# Exploring a minibinder's interface with an SgrR-type protein

The binder covers a largely helical surface where aromatic and aliphatic side chains lie beside a polar, arginine-rich stretch, with loops around the edge. This surface belongs to the transcriptional regulator SgrR N-terminal HTH domain-containing protein from Sulfobacillus.

Target sequence: MMIDSHSGKSGIFLDRYVQLAHAVHTGPPDENPPPASLTVSELATLWDCSIRSAQETVRRLSTWGLLIWHPIPGRGNRSRVSFEVHPVHIYFNRAERALREGALPEAGFWLTEIIRECPCIPGVYDRLQHVRQTLGLPTEPGLGSFPRHLDSL

Starting binder, 68 residues: MSKKKKKSKKASKEERKILREGRRAFLRMLKNPELWNDPEYQEIHRKASKVLDKIFDQMEELEEELEE

A model of the two together, with the target as the first chain:
Amino acid sequence: MMIDSHSGKSGIFLDRYVQLAHAVHTGPPDENPPPASLTVSELATLWDCSIRSAQETVRRLSTWGLLIWHPIPGRGNRSRVSFEVHPVHIYFNRAERALREGALPEAGFWLTEIIRECPCIPGVYDRLQHVRQTLGLPTEPGLGSFPRHLDSL
Amino acid sequence: MSKKKKKSKKASKEERKILREGRRAFLRMLKNPELWNDPEYQEIHRKASKVLDKIFDQMEELEEELEE
């Protein structure tokens, strides 16, 4: 069957984490996102997988410390999920890691995810434009002054 | 897949504390960009980044095992 090669390095658990973050709308990073209310069946639909696989994914993400899952016993009951580490913080860490390693397509992906969730983070937009320019991709003009943290990567 | 599965390593109490402190520092750094130059905030962020890198390495190891 076809190999998933869309940058290859995120893997299934991180992909599912990102899909969940998009689905529950975590809000700006300077706010605690409210707990989302979901069923395991809705997670299985979101991730296009079996209910067992969805349960395993939630369990793994919780064990690693990325999610807090509060199951409510009973068929069809809605559980609550919250992000112990903010999704934008995860995307930022992945972008920093990719930049240190020179993995520019991956860095561009994570910088885009940050902008999608919070366009207000200083320096991210300009860094994305720099990455895209280095890759020979279309760019857009920058919009303001920025701290220098990402410029040093 | 009846193979013995490797257990995910549970985040320790110390690692969870580092992540919580990292989250707080990160949110402050977003509100106050000059904090990105503050050595104390840089160190808190660096520690949290190391824990996150460890988590991602565990994910990669597990996914490699599942492919086998």
């Amino acid at each position: 069957m076809m190999i998933d090669s869309h940058s290859g390095k995120s893997g299934i658990f991180l992909d599912r984490y990102v899909q969940l973050a998009h689905a529950v709308h975590t809000g700006p990073p300077d706010e605690n996102p409210p707990p989302a209310s979901l069923t395991v069946s809705e997670l299985a639909t979101l991730w296009d997988c079996s209910i067992r696989s969805a349960q395993e994914t939630v369990r793994r993400l919780s064990t690693w410390g990325l999610l807090i899952w509060h199951p409510i016993p009973g068929r069809g009951n809605r559980s609550r999920v919250s992000f112990e580490v903010h999704p934008v913080h995860i995307y930022f860490n992945r972008a920093e890691r990719a930049l240190r390693e020179g993995a520019l397509p991956e860095a561009g992906f994570w910088l885009t995810e940050i902008i999608r969730e919070c366009p207000c983070i200083p320096g991210v937009y300009d860094r994305l434009q720099h990455v895209r320019q280095t890759l020979g991709l279309p760019t857009e003009p920058g919009l303001g002054s920025f701290p220098r943290h990402l410029d040093s990567l | 897949m009846s193979k013995k599965k490797k257990k995910s390593k549970k985040a320790s109490k110390e690692e969870r504390k580092i992540l919580r402190e990292g989250r707080r520092a990160f949110l402050r750094m977003l509100k106050n960009p000059e904090l990105w130059n503050d050595p104390e905030y840089q160190e808190i962020h660096r520690k949290a980044s190391k824990v996150l890198d460890k988590i991602f390495d565990q994910m990669e190891e597990l996914e490699e095992e599942l492919e086998e």

All structures and outcomes here come from computed predictions, not from measured affinities. Each variant is built on and compared with the best design so far, called the template. Edited residues always belong to the binder.

## 1. Q58→R

Q58 lies against target W64 and hydrogen-bonds to it; what does arginine do here? The variant ranks about the same, so the template stays. R58 still touches W64 without the hydrogen bond, which suggests that bond is dispensable.

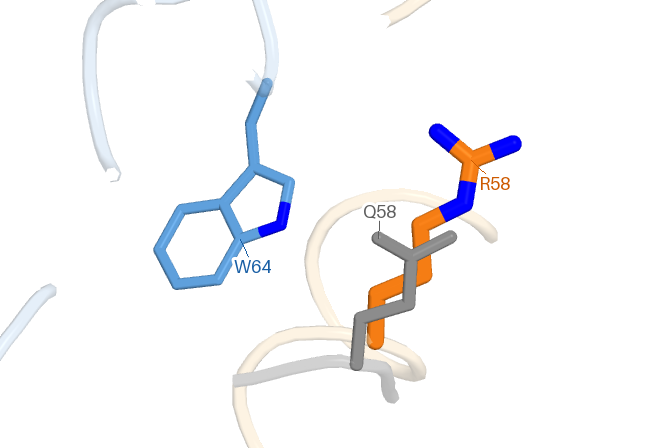
Q58→R beside target W64, with the old side chain gray, the new one orange and target residues blue. Only one of the repeated predictions is pictured each time, with dashes for its possible hydrogen bonds; the text follows the consensus of the predictions, so the two can differ.

## 2. L30→Y and M59→W

L30 touches target P29 and I121, and M59 touches F13 and W64; how do aromatics fare instead? The pair ranks far worse. Y30 trades target I121 for P28, C118 and C120, while W59 adds L14, L61 and L66. Either ring may be too bulky, despite the extra contacts.

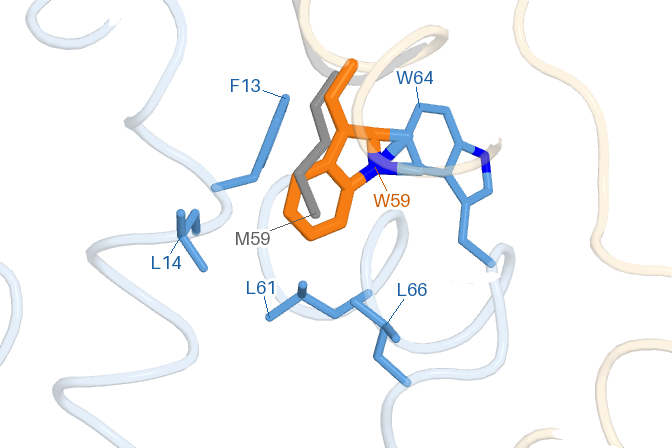
M59→W among target F13, L14, L61, W64 and L66.

## 3. M59→Y and E63→F

M59 meets target F13 and W64, while E63 hydrogen-bonds to the backbone of I12 and F13; what if both become aromatic? This is predicted to impair binding. Y59 adds target S10, and F63 touches K9 and F13 without those bonds. Crowding at position 59 is again plausible, though not isolated.

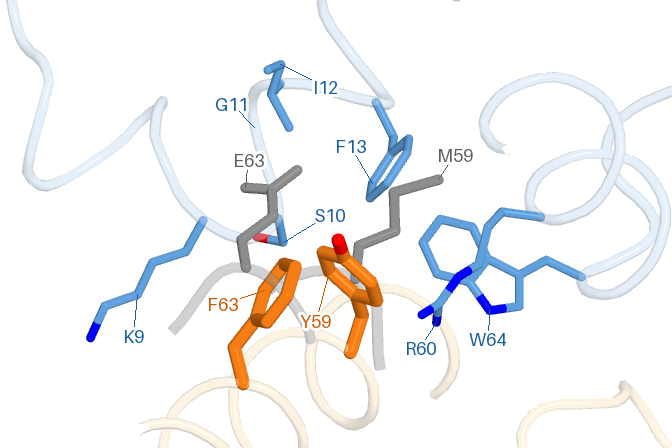
M59→Y and E63→F near target K9, S10, I12, F13 and W64.

## 4. K6→Y

Does tyrosine matter at K6, a loop residue with no lasting target contact? The prediction is essentially unchanged. Y6 finds no stable partner either, which probably explains the tie.

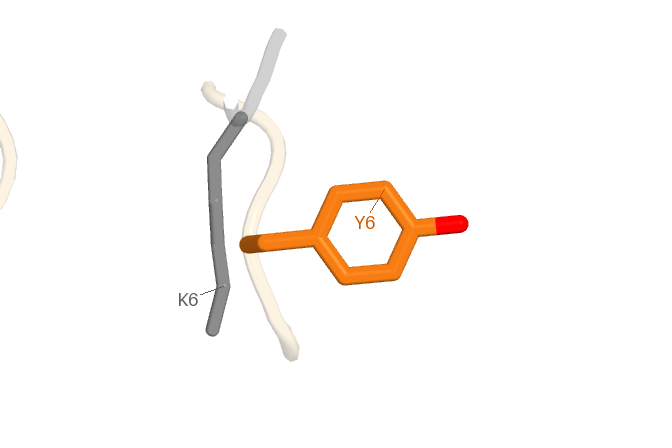
K6→Y, with no target residue close enough to draw.

## 5. K10→E and R20→Y

K10 rests on target T63, and R20 grazes E84; what follows from replacing both positive charges? The variant comes out level. E10 keeps the T63 contact and Y20 has no consistent partner, so neither charge seems essential.

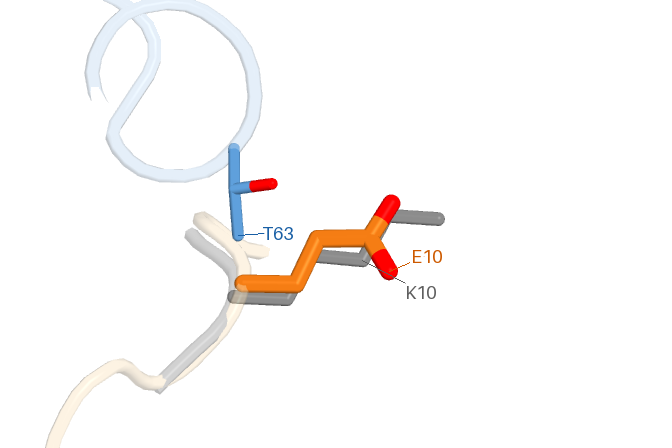
K10→E beside target T63.

## 6. K5→A and S49→H

K5 has no regular partner, whereas S49 in helix 3 hydrogen-bonds to target N93; how do alanine and histidine compare? They rank about the same. A5 stays unengaged, and H49 bonds to target N93 and E96. Binder H45 loses its own E96 bond, perhaps cancelling the gain.

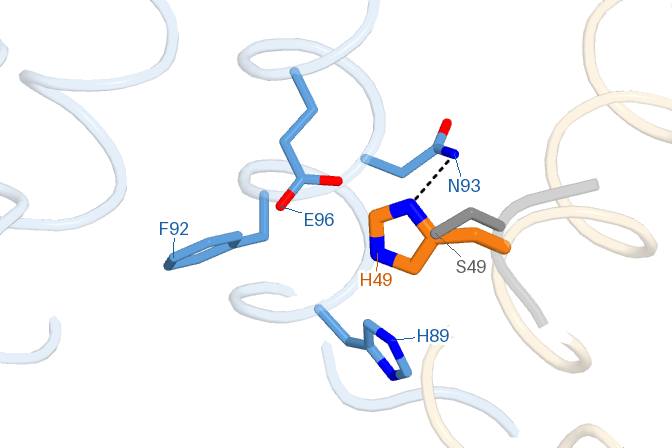
S49→H near target H89, F92, N93 and E96.

## 7. M29→F and L66→E

Neither M29 in helix 1 nor L66 in helix 3 consistently touches the target; what does replacing them do? The pair is predicted to improve binding and becomes the template. F29 settles against target F92 and I121, while E66 only brushes R60. Covering that hydrophobic patch is a plausible reason, but neither edit is tested alone.

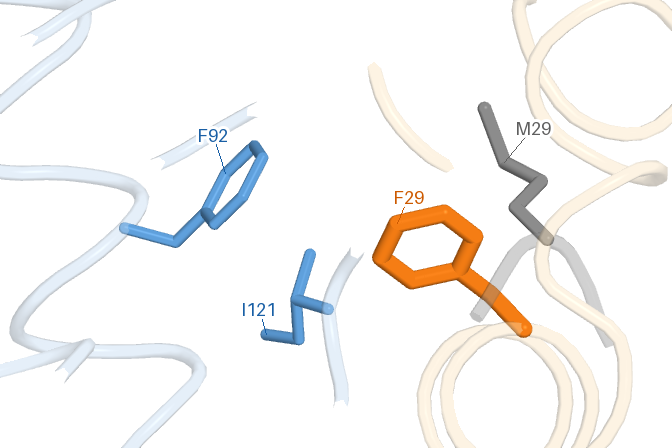
M29→F beside target F92 and I121.

## 8. F26→Y

F26 in helix 1 sits against target V88, H89 and F92; what does adding a hydroxyl do? The ranking hardly moves, and the template keeps phenylalanine. Y26 retains the same partners, so the hydroxyl appears to be accommodated in this setting.

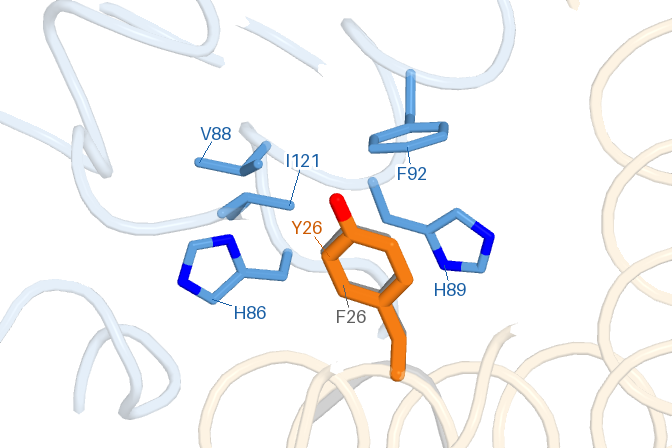
F26→Y near target V88, H89 and F92.

## 9. F56→Q

F56 in helix 3 contacts target L14, I90, N93 and R94; how does a polar side chain fare? Glutamine comes out ahead in the prediction and joins the template. Q56 lies along target R94 and R97 and hydrogen-bonds to R97. An amide probably suits this arginine-lined edge better than a hydrophobic ring does.

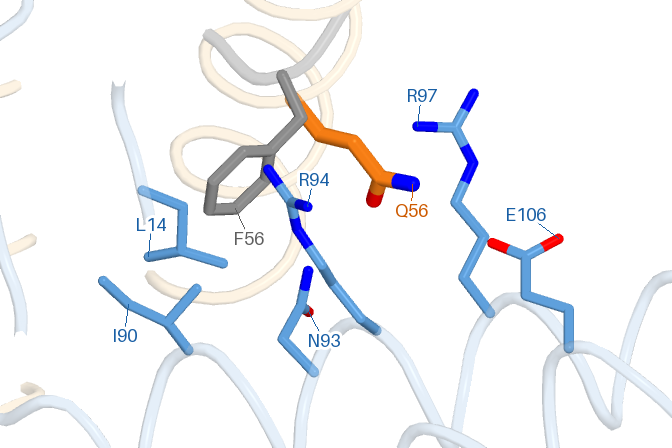
F56→Q among target L14, I90, N93, R94 and R97.

## 10. D53→W and D57→A

D53 bonds to target N93 and R97 and forms a salt bridge with R100, while D57 pairs with R97; what happens without these acids? The variant ranks worse. W53 leans on target N93, R94 and R97, and A57 loses contact. Lost charge pairing is the likely cost, from either edit or both.

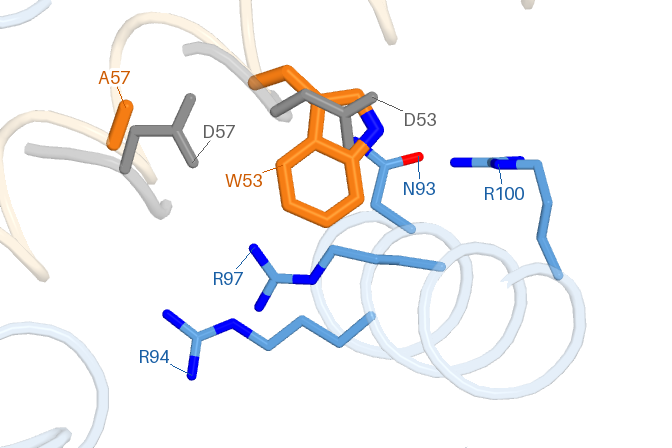
D53→W and D57→A near target N93, R94, R97 and R100.

## 11. E63→R

E63 hydrogen-bonds to the backbone of target I12 and F13; does reversing its charge matter? Predicted binding stays about level. R63 merely skims target K9 and G11, so those backbone bonds apparently contribute little.

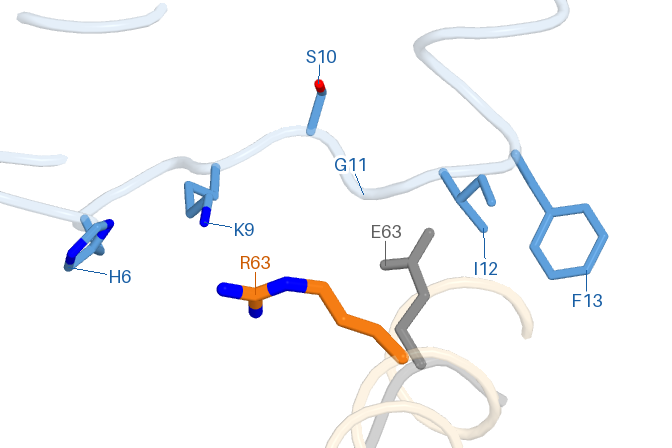
E63→R near target K9, G11, I12 and F13.

## 12. S49→D and D53→K

S49 and D53 both bond to target N93, and D53 also pairs with R100; what do new charges bring? The variant falls far behind in the prediction. D49 bonds to target H89 but sits near the acidic E96, while K53 faces the basic R100. Repulsion at either site could explain the drop.

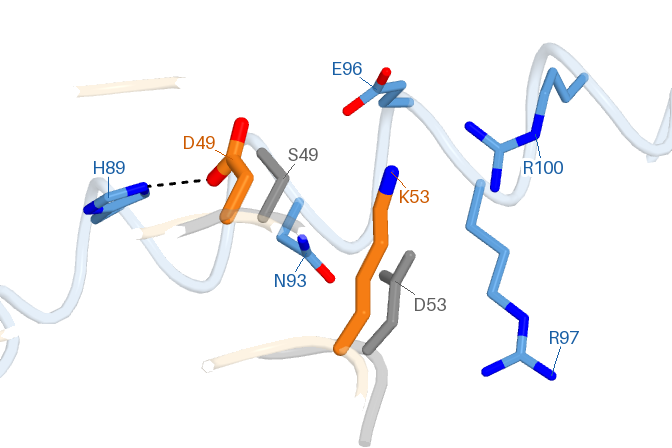
S49→D and D53→K near target H89, N93, E96, R97 and R100.

## 13. F26→H and Q58→N

F26 covers target V88, H89 and F92, and Q58 bonds to W64; how do smaller residues compare? They are predicted to impair binding. H26 keeps only H89, and N58 touches W64 without bonding. Since variant 1 tolerates losing that bond, reduced hydrophobic contact at position 26 is the likelier cause, though unproven.

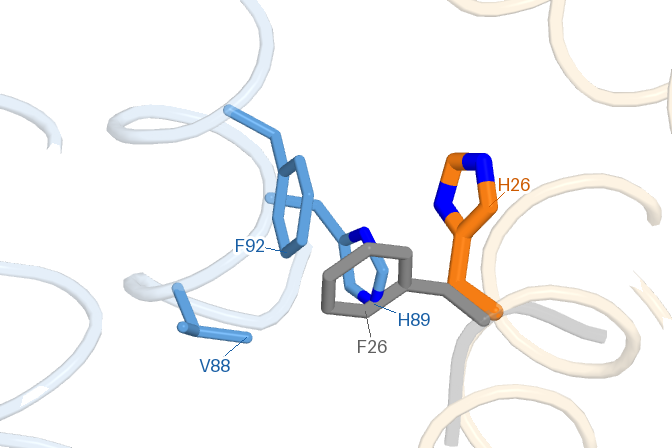
F26→H beside target V88, H89 and F92.

## 14. R23→W

R23 bonds to the backbone of target D30 and E31 and touches P33, E84 and V85; what does tryptophan change? The result is roughly a tie. W23 keeps a D30 bond and spreads onto target P29, H86, V88 and H89, while binder F29 loses target I121. Gains and losses may balance.

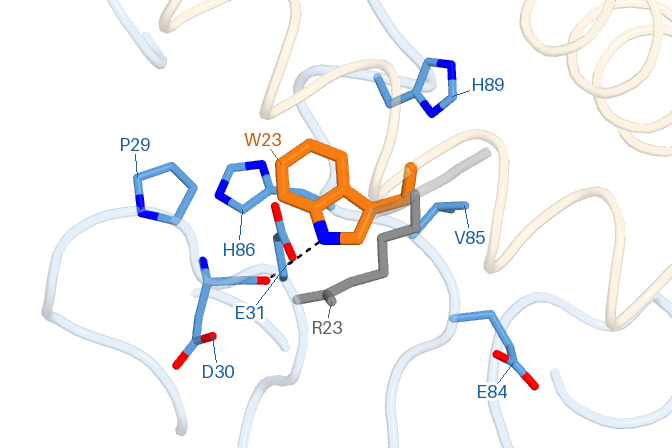
R23→W near target P29, D30, E31, V85, H86 and H89.

## 15. F26→Y and E63→V

With F26 on target V88, H89 and F92, and E63 bonded to I12 and F13, how does this combination fare? It ranks worse. Y26 holds only H89, and V63 has no lasting partner. Because position 63 tolerates arginine, suspicion leans toward the tyrosine, although this pair cannot settle it.

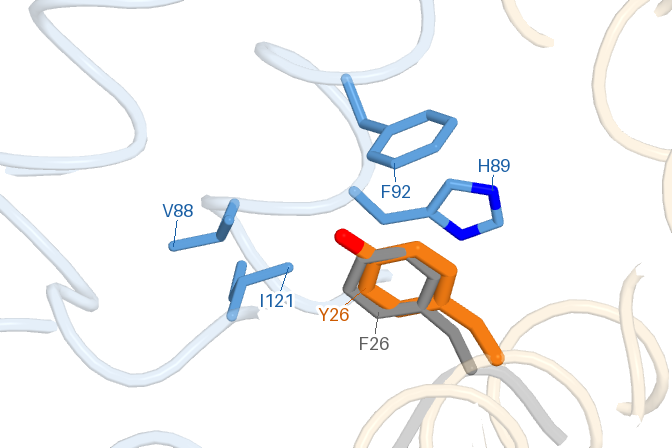
F26→Y near target V88, H89, F92 and I121.

## 16. P33→E and D53→P

Binder P33 touches target P122, while D53 engages N93, R97 and R100; what if one proline is removed and another introduced? The edits are predicted to impair binding severely. E33 still touches P122, but P53 retains only N93. Proline removes the R100 salt bridge and may distort helix 3, though its effect is not isolated.

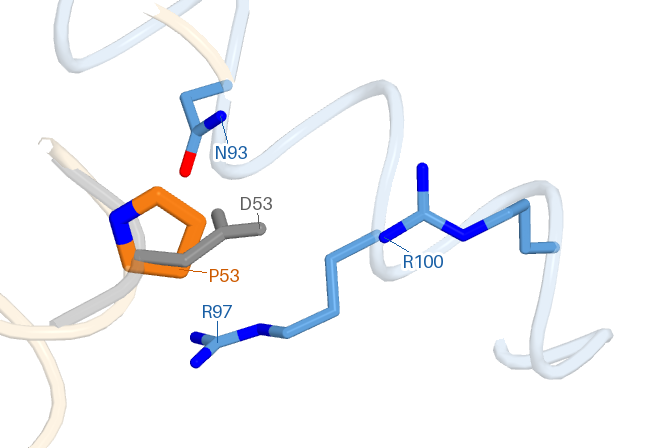
D53→P beside target N93, R97 and R100.

## 17. F26→Y

F26 still meets target V88, H89 and F92; what does tyrosine alone do now that the template carries Q56? It comes out behind in the prediction. Y26 gains target H86 but loses F92. Every variant in which position 26 loses F92 ranks worse, whereas variant 8 keeps it and ties, suggesting that this contact matters. The contacts do not explain why the templates respond differently.

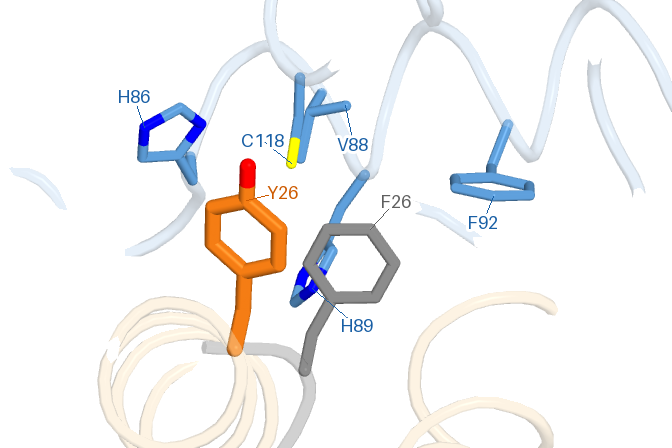
F26→Y near target H86, V88, H89, F92 and C118.

## What this target wants from a binder

The best design is variant 9, which carries M29→F, F56→Q and L66→E. It ranks far better than the start, and its interface is predicted with confidence.

Final binder: MSKKKKKSKKASKEERKILREGRRAFLRFLKNPELWNDPEYQEIHRKASKVLDKIQDQMEELEEEEEE

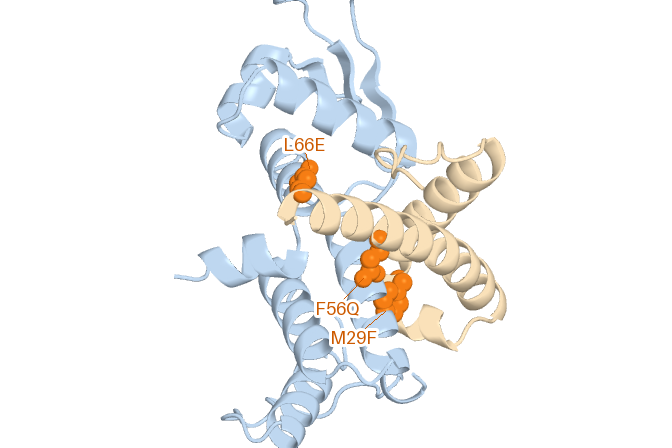
The final complex, with the target pale blue, the binder pale orange and side chains that differ from the start as orange spheres.

The predictions favor hydrophobic cover around target F92. Phenylalanine is the most dependable residue tried at binder position 26, and F29, introduced together with E66, extends that cover to target I121.

Along target N93, R97 and R100, they favor polar and acidic partners: glutamine at binder position 56 and aspartates at 53 and 57. Near target F13 and W64, they favor keeping the flexible binder M59. The evidence for positions 53, 57 and 59 comes only from paired edits.

Binder positions 6, 23, 58 and 63 each tolerate a replacement, and extra contacts alone do not ensure a better rank. The predictions argue against bulky rings at 59, more polar rings at 26, proline within helix 3, and like charges facing target E96 or R100.